Side-chain requirements for a minibinder against an N-acetyltransferase domain-containing protein

A surface rich in charged side chains is already well served by water, so a binder must replace the interactions it displaces while covering whatever nonpolar area is available. The site considered here, on an N-acetyltransferase domain-containing protein, poses this problem with a mixture of carboxylates, arginines and hydrophobic groups spread over helices, strands and loops.

Target sequence: MNDLRIEWARTDAQLADWRAVHNTIIPTAVLSPDEVRERAGRNRLDVAYLGDVVVGCSTVRPPDEETAAATVIARTLPGFRGRGVGTALYERGLAHARTLSEEGVETVVQASNEDGLRFALARGFVEVERYLLPGDTVPFVALRLAGDEQI

Starting sequence of the 90-residue minibinder: MSLEDLDVKAYPANQPHALRIVIRYRGERYRVYYKYKGLPEQRARLGDLDVVMTFDEATRIITIEVAGYRVEFPLDDVRRGLNRARITPL

Folding the sequences together gives this model.
Amino acid sequence: MNDLRIEWARTDAQLADWRAVHNTIIPTAVLSPDEVRERAGRNRLDVAYLGDVVVGCSTVRPPDEETAAATVIARTLPGFRGRGVGTALYERGLAHARTLSEEGVETVVQASNEDGLRFALARGFVEVERYLLPGDTVPFVALRLAGDEQI
Amino acid sequence: MSLEDLDVKAYPANQPHALRIVIRYRGERYRVYYKYKGLPEQRARLGDLDVVMTFDEATRIITIEVAGYRVEFPLDDVRRGLNRARITPL
């Protein structure tokens, strides 16, 4: 039986679990508890569990005046990859993103994340931007899937 | 230089502690990423524009100096999707 559970992170405990996964995967840009709470106020944050073990986290950012598409980002702890966690988080995020915008969906991956890039490209996403944040050595790749290209 | 030729908006980036700054000036649109944690000042050249971006941790004000103006945003407004800029000449 599949033991994977994905929850909307709303309680302090769920937000702490989300934060733990985020800070493990992105140790160069850690978030405080207050910063995660602020992020949860403007974005949908989901957290994934296998049994009682937290294994993944995701973000859905709504559209804004600059970007008409909603953005979905899913992350899985290294020790739990290859089990469908990232796919499940991503597809849950895509379903939510479609309720927020008819203009399509974006995702963002680091250029070094070959699996994430392959995942997005296989689903019809196309690169629309590549950018390097100040002080970083690995660029981010933004990819877009138009609303009618989901197949 | 007229204020009517300049529009500056700030949005949260997807990454922590970063903003996407969108500058529209004389019909041109520019985009630059600013990381407001760990860097006291960031400069960029966008076409013919020099842009200086800073963050005051005490007041929590993001300042964008561009095209002869100082454009100030409270960071907390930007995080809520609000662009309530205070604009003054340099």

All structures and effects on binding described here are computed, not measured. Each design is made from, and compared with, the best so far, called the incumbent. Mutations always refer to the binder.

Design 1. K35F replaces a lysine in the binder's third strand that lies against target Leu133 and Pro134, hydrogen-bonds to the Pro134 backbone and forms a salt bridge with Asp136. Computed binding goes down sharply. The variant cannot be placed reliably on the target, probably because a phenyl ring can supply neither polar interaction.

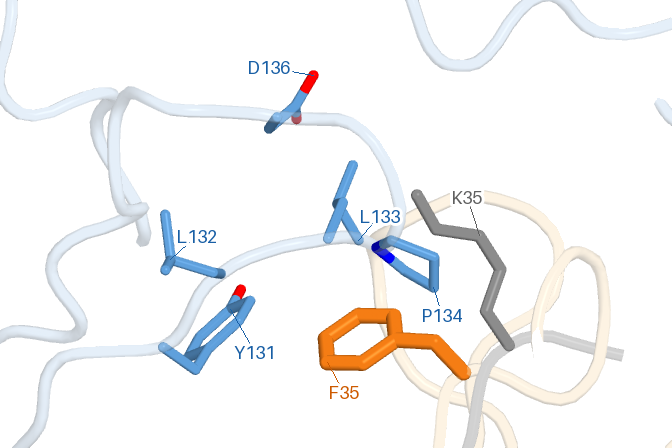
K35F near target Leu133, Pro134 and Asp136, with the old side chain gray, the new one orange and target residues blue. In every panel, a dashed line is a polar contact in that particular model; only those that persist from model to model count as bonds in the text.

Design 2. K37V and R79A replace a loop lysine and a first-helix arginine, which pair with target Glu35 and Glu38 respectively. Predicted binding is weaker. Val37 makes no lasting contact, Ala79 has a backbone hydrogen bond to target Arg42, and binder Tyr11 loses its hydrogen bond to target Glu65. The missing salt bridges are a plausible cause, but the two mutations cannot be judged separately.

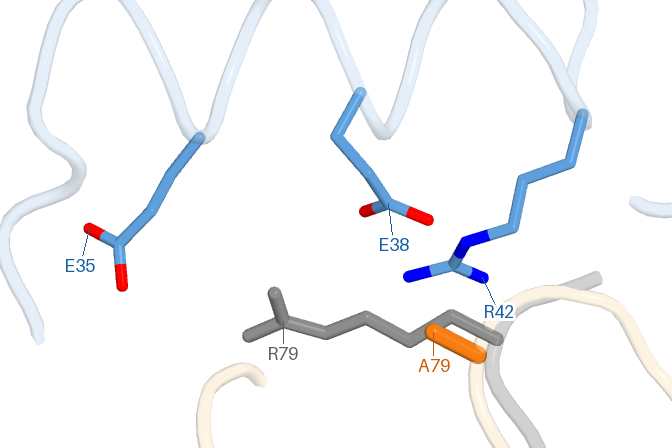
R79A beside target Glu35, Glu38 and Arg42.

Design 3. Q15V alters a loop glutamine that nestles among target Tyr131, Leu133 and Phe140 and hydrogen-bonds to the tyrosine. The mutation is predicted to be damaging. No dependable bound arrangement emerges, which suggests that the shorter, nonpolar valine lacks the reach or hydrogen bonding needed here.

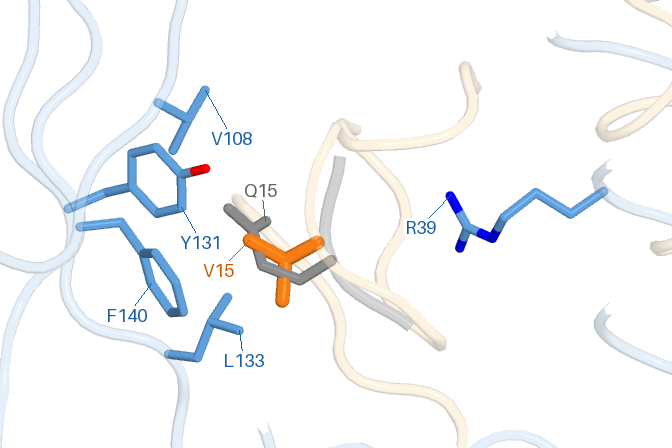
Q15V with target Tyr131, Leu133 and Phe140.

Design 4. K9Y changes a first-strand lysine that only grazes target Glu65, while R79E changes the arginine paired with target Glu38. The modelled interface deteriorates severely, leaving the new contacts uncertain. Repulsion between binder Glu79 and target Glu38 is a reasonable explanation, although the tyrosine may also contribute.

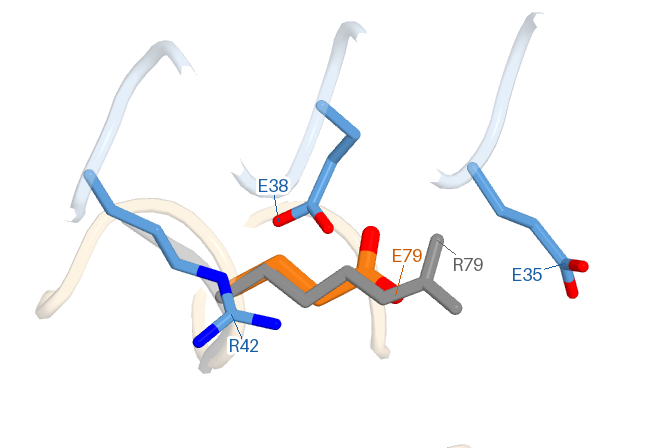
R79E, overlaid on the incumbent's pose, near target Glu35, Glu38 and Arg42.

Design 5. R20G removes a second-strand side chain that forms a salt bridge with target Asp64 but also sits near the like charge of target Arg61. Predicted binding is far weaker, and no convincing complex is obtained. Any relief of repulsion is presumably outweighed by the lost contact and by glycine's tendency to destabilize strands.

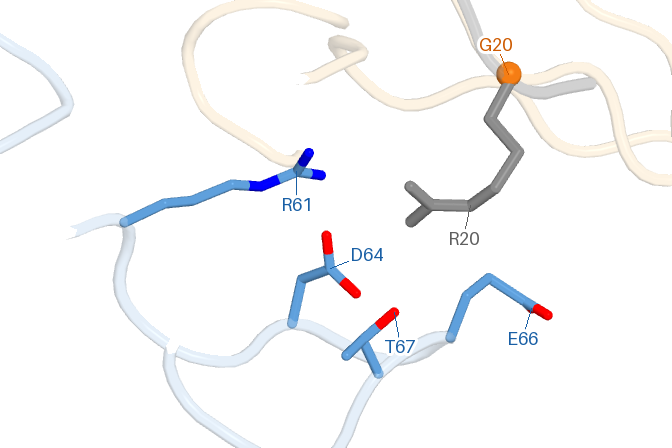
R20G among target Arg61, Asp64, Glu66 and Thr67.

Design 6. R29Q replaces a third-strand arginine paired with target Glu66, and L39Y replaces a loop leucine resting on target Pro134. Computed binding is essentially unchanged. Tyr39 lies against target Pro134 and Gly135 and hydrogen-bonds to their backbone, whereas Gln29 hardly reaches Glu66 and binder Lys37 loses its bridge to target Glu35. Gains and losses may cancel, and neither mutation is kept.

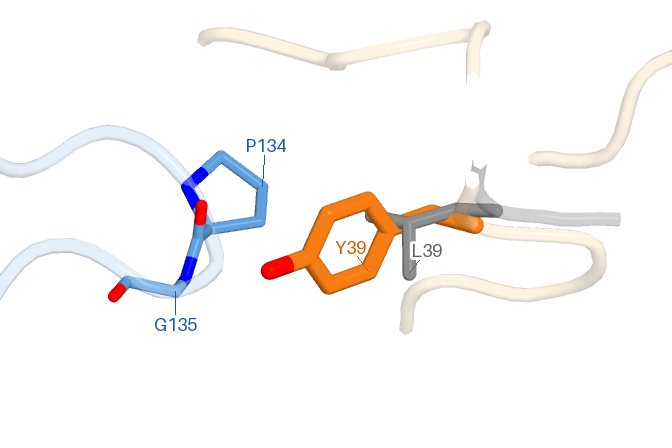
L39Y next to target Pro134 and Gly135.

Design 7. T54S trims a fifth-strand threonine that has no persistent contact with the target. The change is predicted to be tolerated, without benefit. Serine makes no such contact either, which probably explains the result, and the starting sequence remains the incumbent.

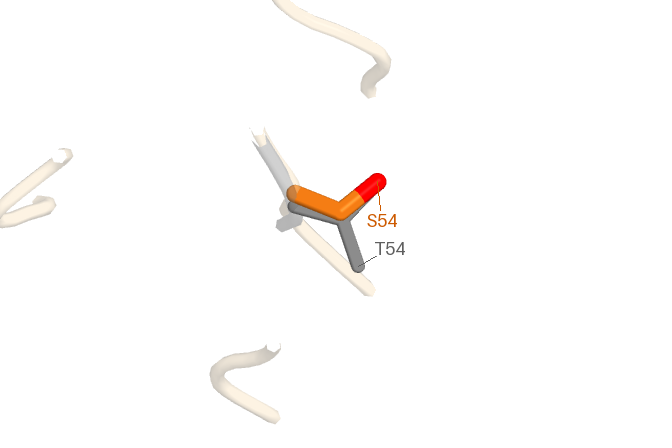
T54S, with no target residue near enough to draw.

Design 8. R29K exchanges the arginine paired with target Glu66 for the other strongly basic residue. Computed binding goes up, and this design becomes the incumbent. Lys29 makes the same salt bridge, so the contacts alone do not explain the gain.

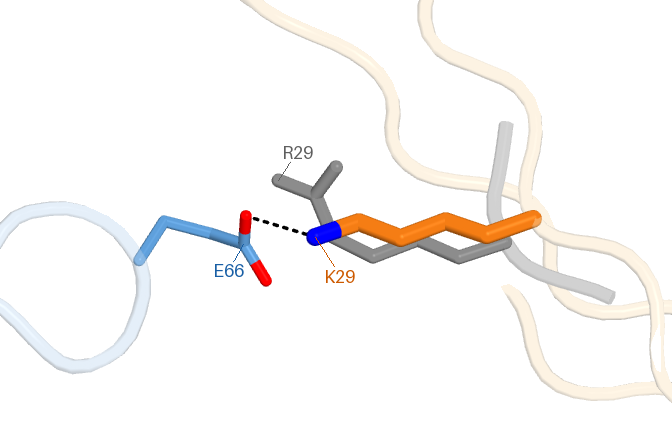
R29K opposite target Glu66.

Design 9. K35R changes the lysine that engages target Leu133, Pro134 and Asp136. Predicted binding stays about level, and Lys35 is retained. Arginine no longer lies against Pro134 but preserves the hydrogen bond to its backbone, the Leu133 contact and the Asp136 salt bridge. Set beside K35F, this suggests that the position needs a positively charged hydrogen-bond donor.

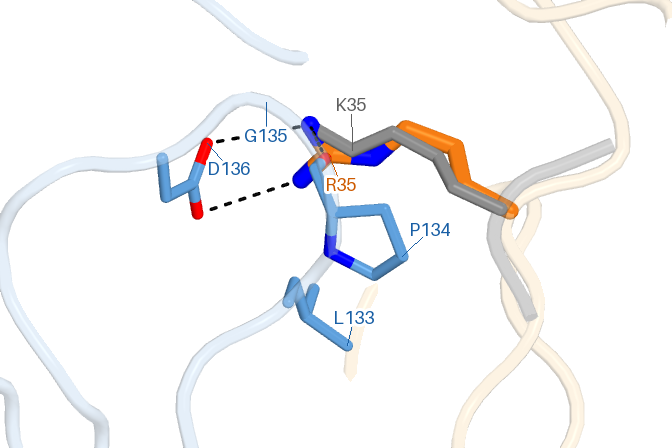
K35R alongside target Leu133, Pro134, Gly135 and Asp136.

Design 10. Q15I replaces the glutamine bonded to target Tyr131, and R79Y the arginine paired with target Glu38. The modelled interface deteriorates. Ile15 touches target Leu133 and Phe140 but not Tyr131, and Tyr79 lies against target Glu38 and Arg42. Binder Pro16 and His17 gain packing with target His22 and Glu35 respectively, while binder Lys35 loses its hydrogen bond to target Pro134. The result agrees with Q15V in suggesting a need for glutamine's amide, though Tyr79 may share responsibility.

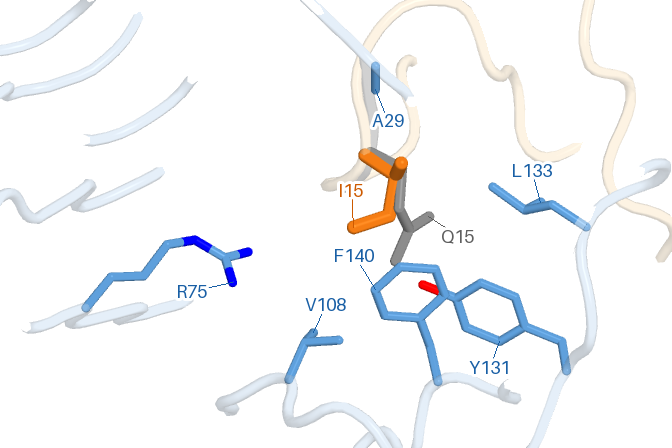
Q15I amid target Val108, Tyr131, Leu133 and Phe140.

Design 11. N14P replaces a loop asparagine that hydrogen-bonds to target Arg61, touches Val108 and makes a backbone hydrogen bond to Arg39. The mutation is predicted to be advantageous and joins R29K in the incumbent. Pro14 keeps the Arg39 and Val108 contacts and now leans against Arg61. Its ring restricts the backbone and may hold the loop in a shape suited to binding, repaying the lost hydrogen bond.

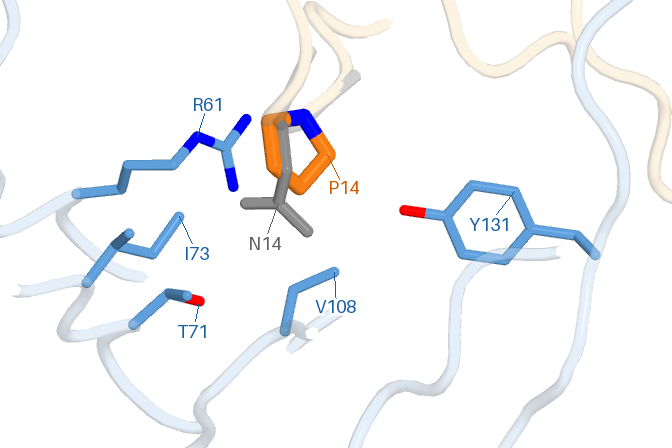
N14P near target Arg61, Ile73 and Val108.

Design 12. R31K alters a third-strand arginine that bridges target Glu66 and Glu129, while R79L alters the arginine that pairs with target Glu38 close to the positive charge of target Arg42. Predicted binding is stronger, and both mutations are carried forward. Lys31 keeps only the Glu129 interactions, Leu79 rests against Glu38, and binder Pro12 gains contact with Arg42. Reduced repulsion near Arg42 may help, but neither mutation can be credited alone.

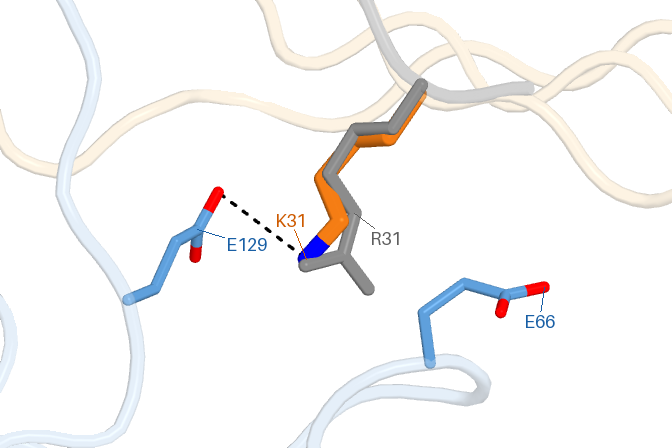
R31K with target Glu66 and Glu129.

Design 13. K31L substitutes leucine for the lysine that lies along target Glu129 and pairs with its charge. Computed binding scarcely moves, and the incumbent keeps Lys31. Leu31 only brushes Glu129, implying that this salt bridge contributes little overall, perhaps because forming it costs both partners some hydration.

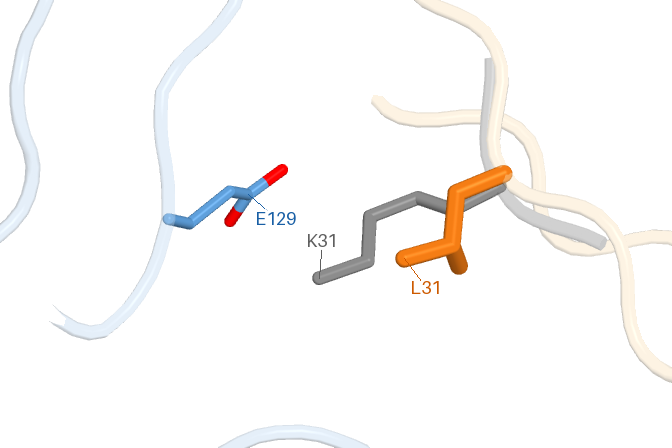
K31L beside target Glu129.

Design 14. P14N returns asparagine to the position where proline contacts target Arg39, Arg61 and Val108. Computed binding goes down, so Pro14 stays. Asn14 recovers its hydrogen bond to Arg61 and touches target Ile73, and binder Arg20 regains its bridge to target Asp64, but binder Pro12 loses a backbone hydrogen bond to Arg61. As in design 11, loop geometry appears to matter more than the contacts asparagine offers.

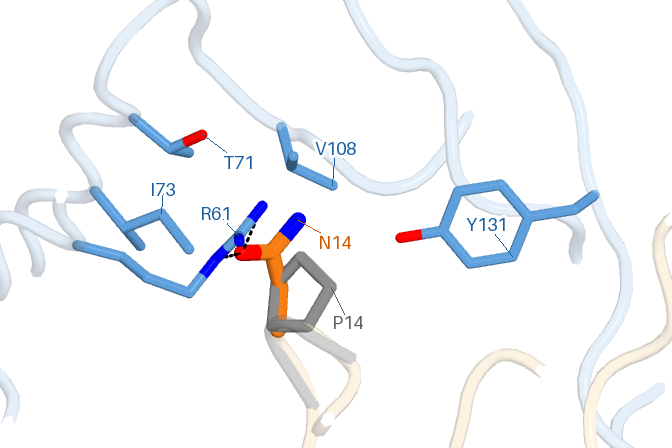
P14N near target Arg61, Ile73 and Val108.

Design 15. K9I replaces the lysine at the fringe of target Glu65. The mutation is predicted to be tolerated, but brings no gain and is not kept. Ile9 makes no stable contact, binder Tyr11 loses its hydrogen bond to Glu65, and binder Arg24 loses a salt bridge to target Glu66. These interactions seem dispensable in this setting.

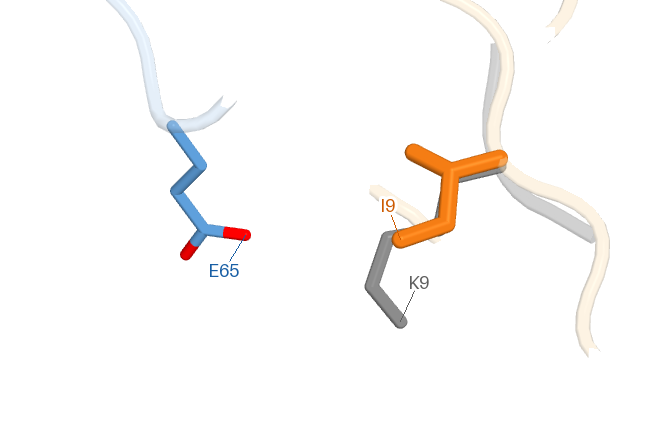
K9I next to target Glu65.

The best overall is design 12, which carries N14P, R29K, R31K and R79L. Its predicted binding is far stronger than that of the starting design, and its interface is modelled with confidence.

Final sequence: MSLEDLDVKAYPAPQPHALRIVIRYRGEKYKVYYKYKGLPEQRARLGDLDVVMTFDEATRIITIEVAGYRVEFPLDDVLRGLNRARITPL

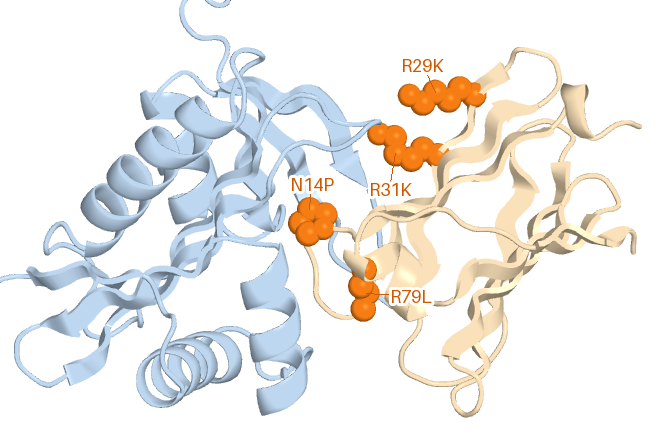
The final complex, with the target pale blue, the binder pale orange and side chains that differ from the start as orange spheres.

The predictions favor a binder that sets a constrained loop against the target's less polar groups and offers positive charges to its carboxylates. In the loop, proline is preferred to asparagine at position 14, against target Arg61 and Val108, and Gln15 supplies both packing and a hydrogen bond at target Tyr131. On the strands, position 35 suits lysine or arginine for target Pro134 and Asp136, and position 29 does better with lysine than arginine opposite target Glu66. Binder Arg20, which ends up hydrogen-bonded to target Thr67, is worth keeping. Binder Tyr11 and Tyr33 also line the interface, although no mutation tests them.

Not every charge pair appears necessary. Position 31 accepts lysine or leucine, position 9 accepts isoleucine, and leucine at 79, near target Glu38 and Arg42, is favored in combination with Lys31. The predictions argue against phenylalanine at 35, glycine at 20 and valine at 15. Less firmly, because the evidence comes from paired mutations, they also discourage isoleucine at 15, an acid at 79 and the removal of Lys37.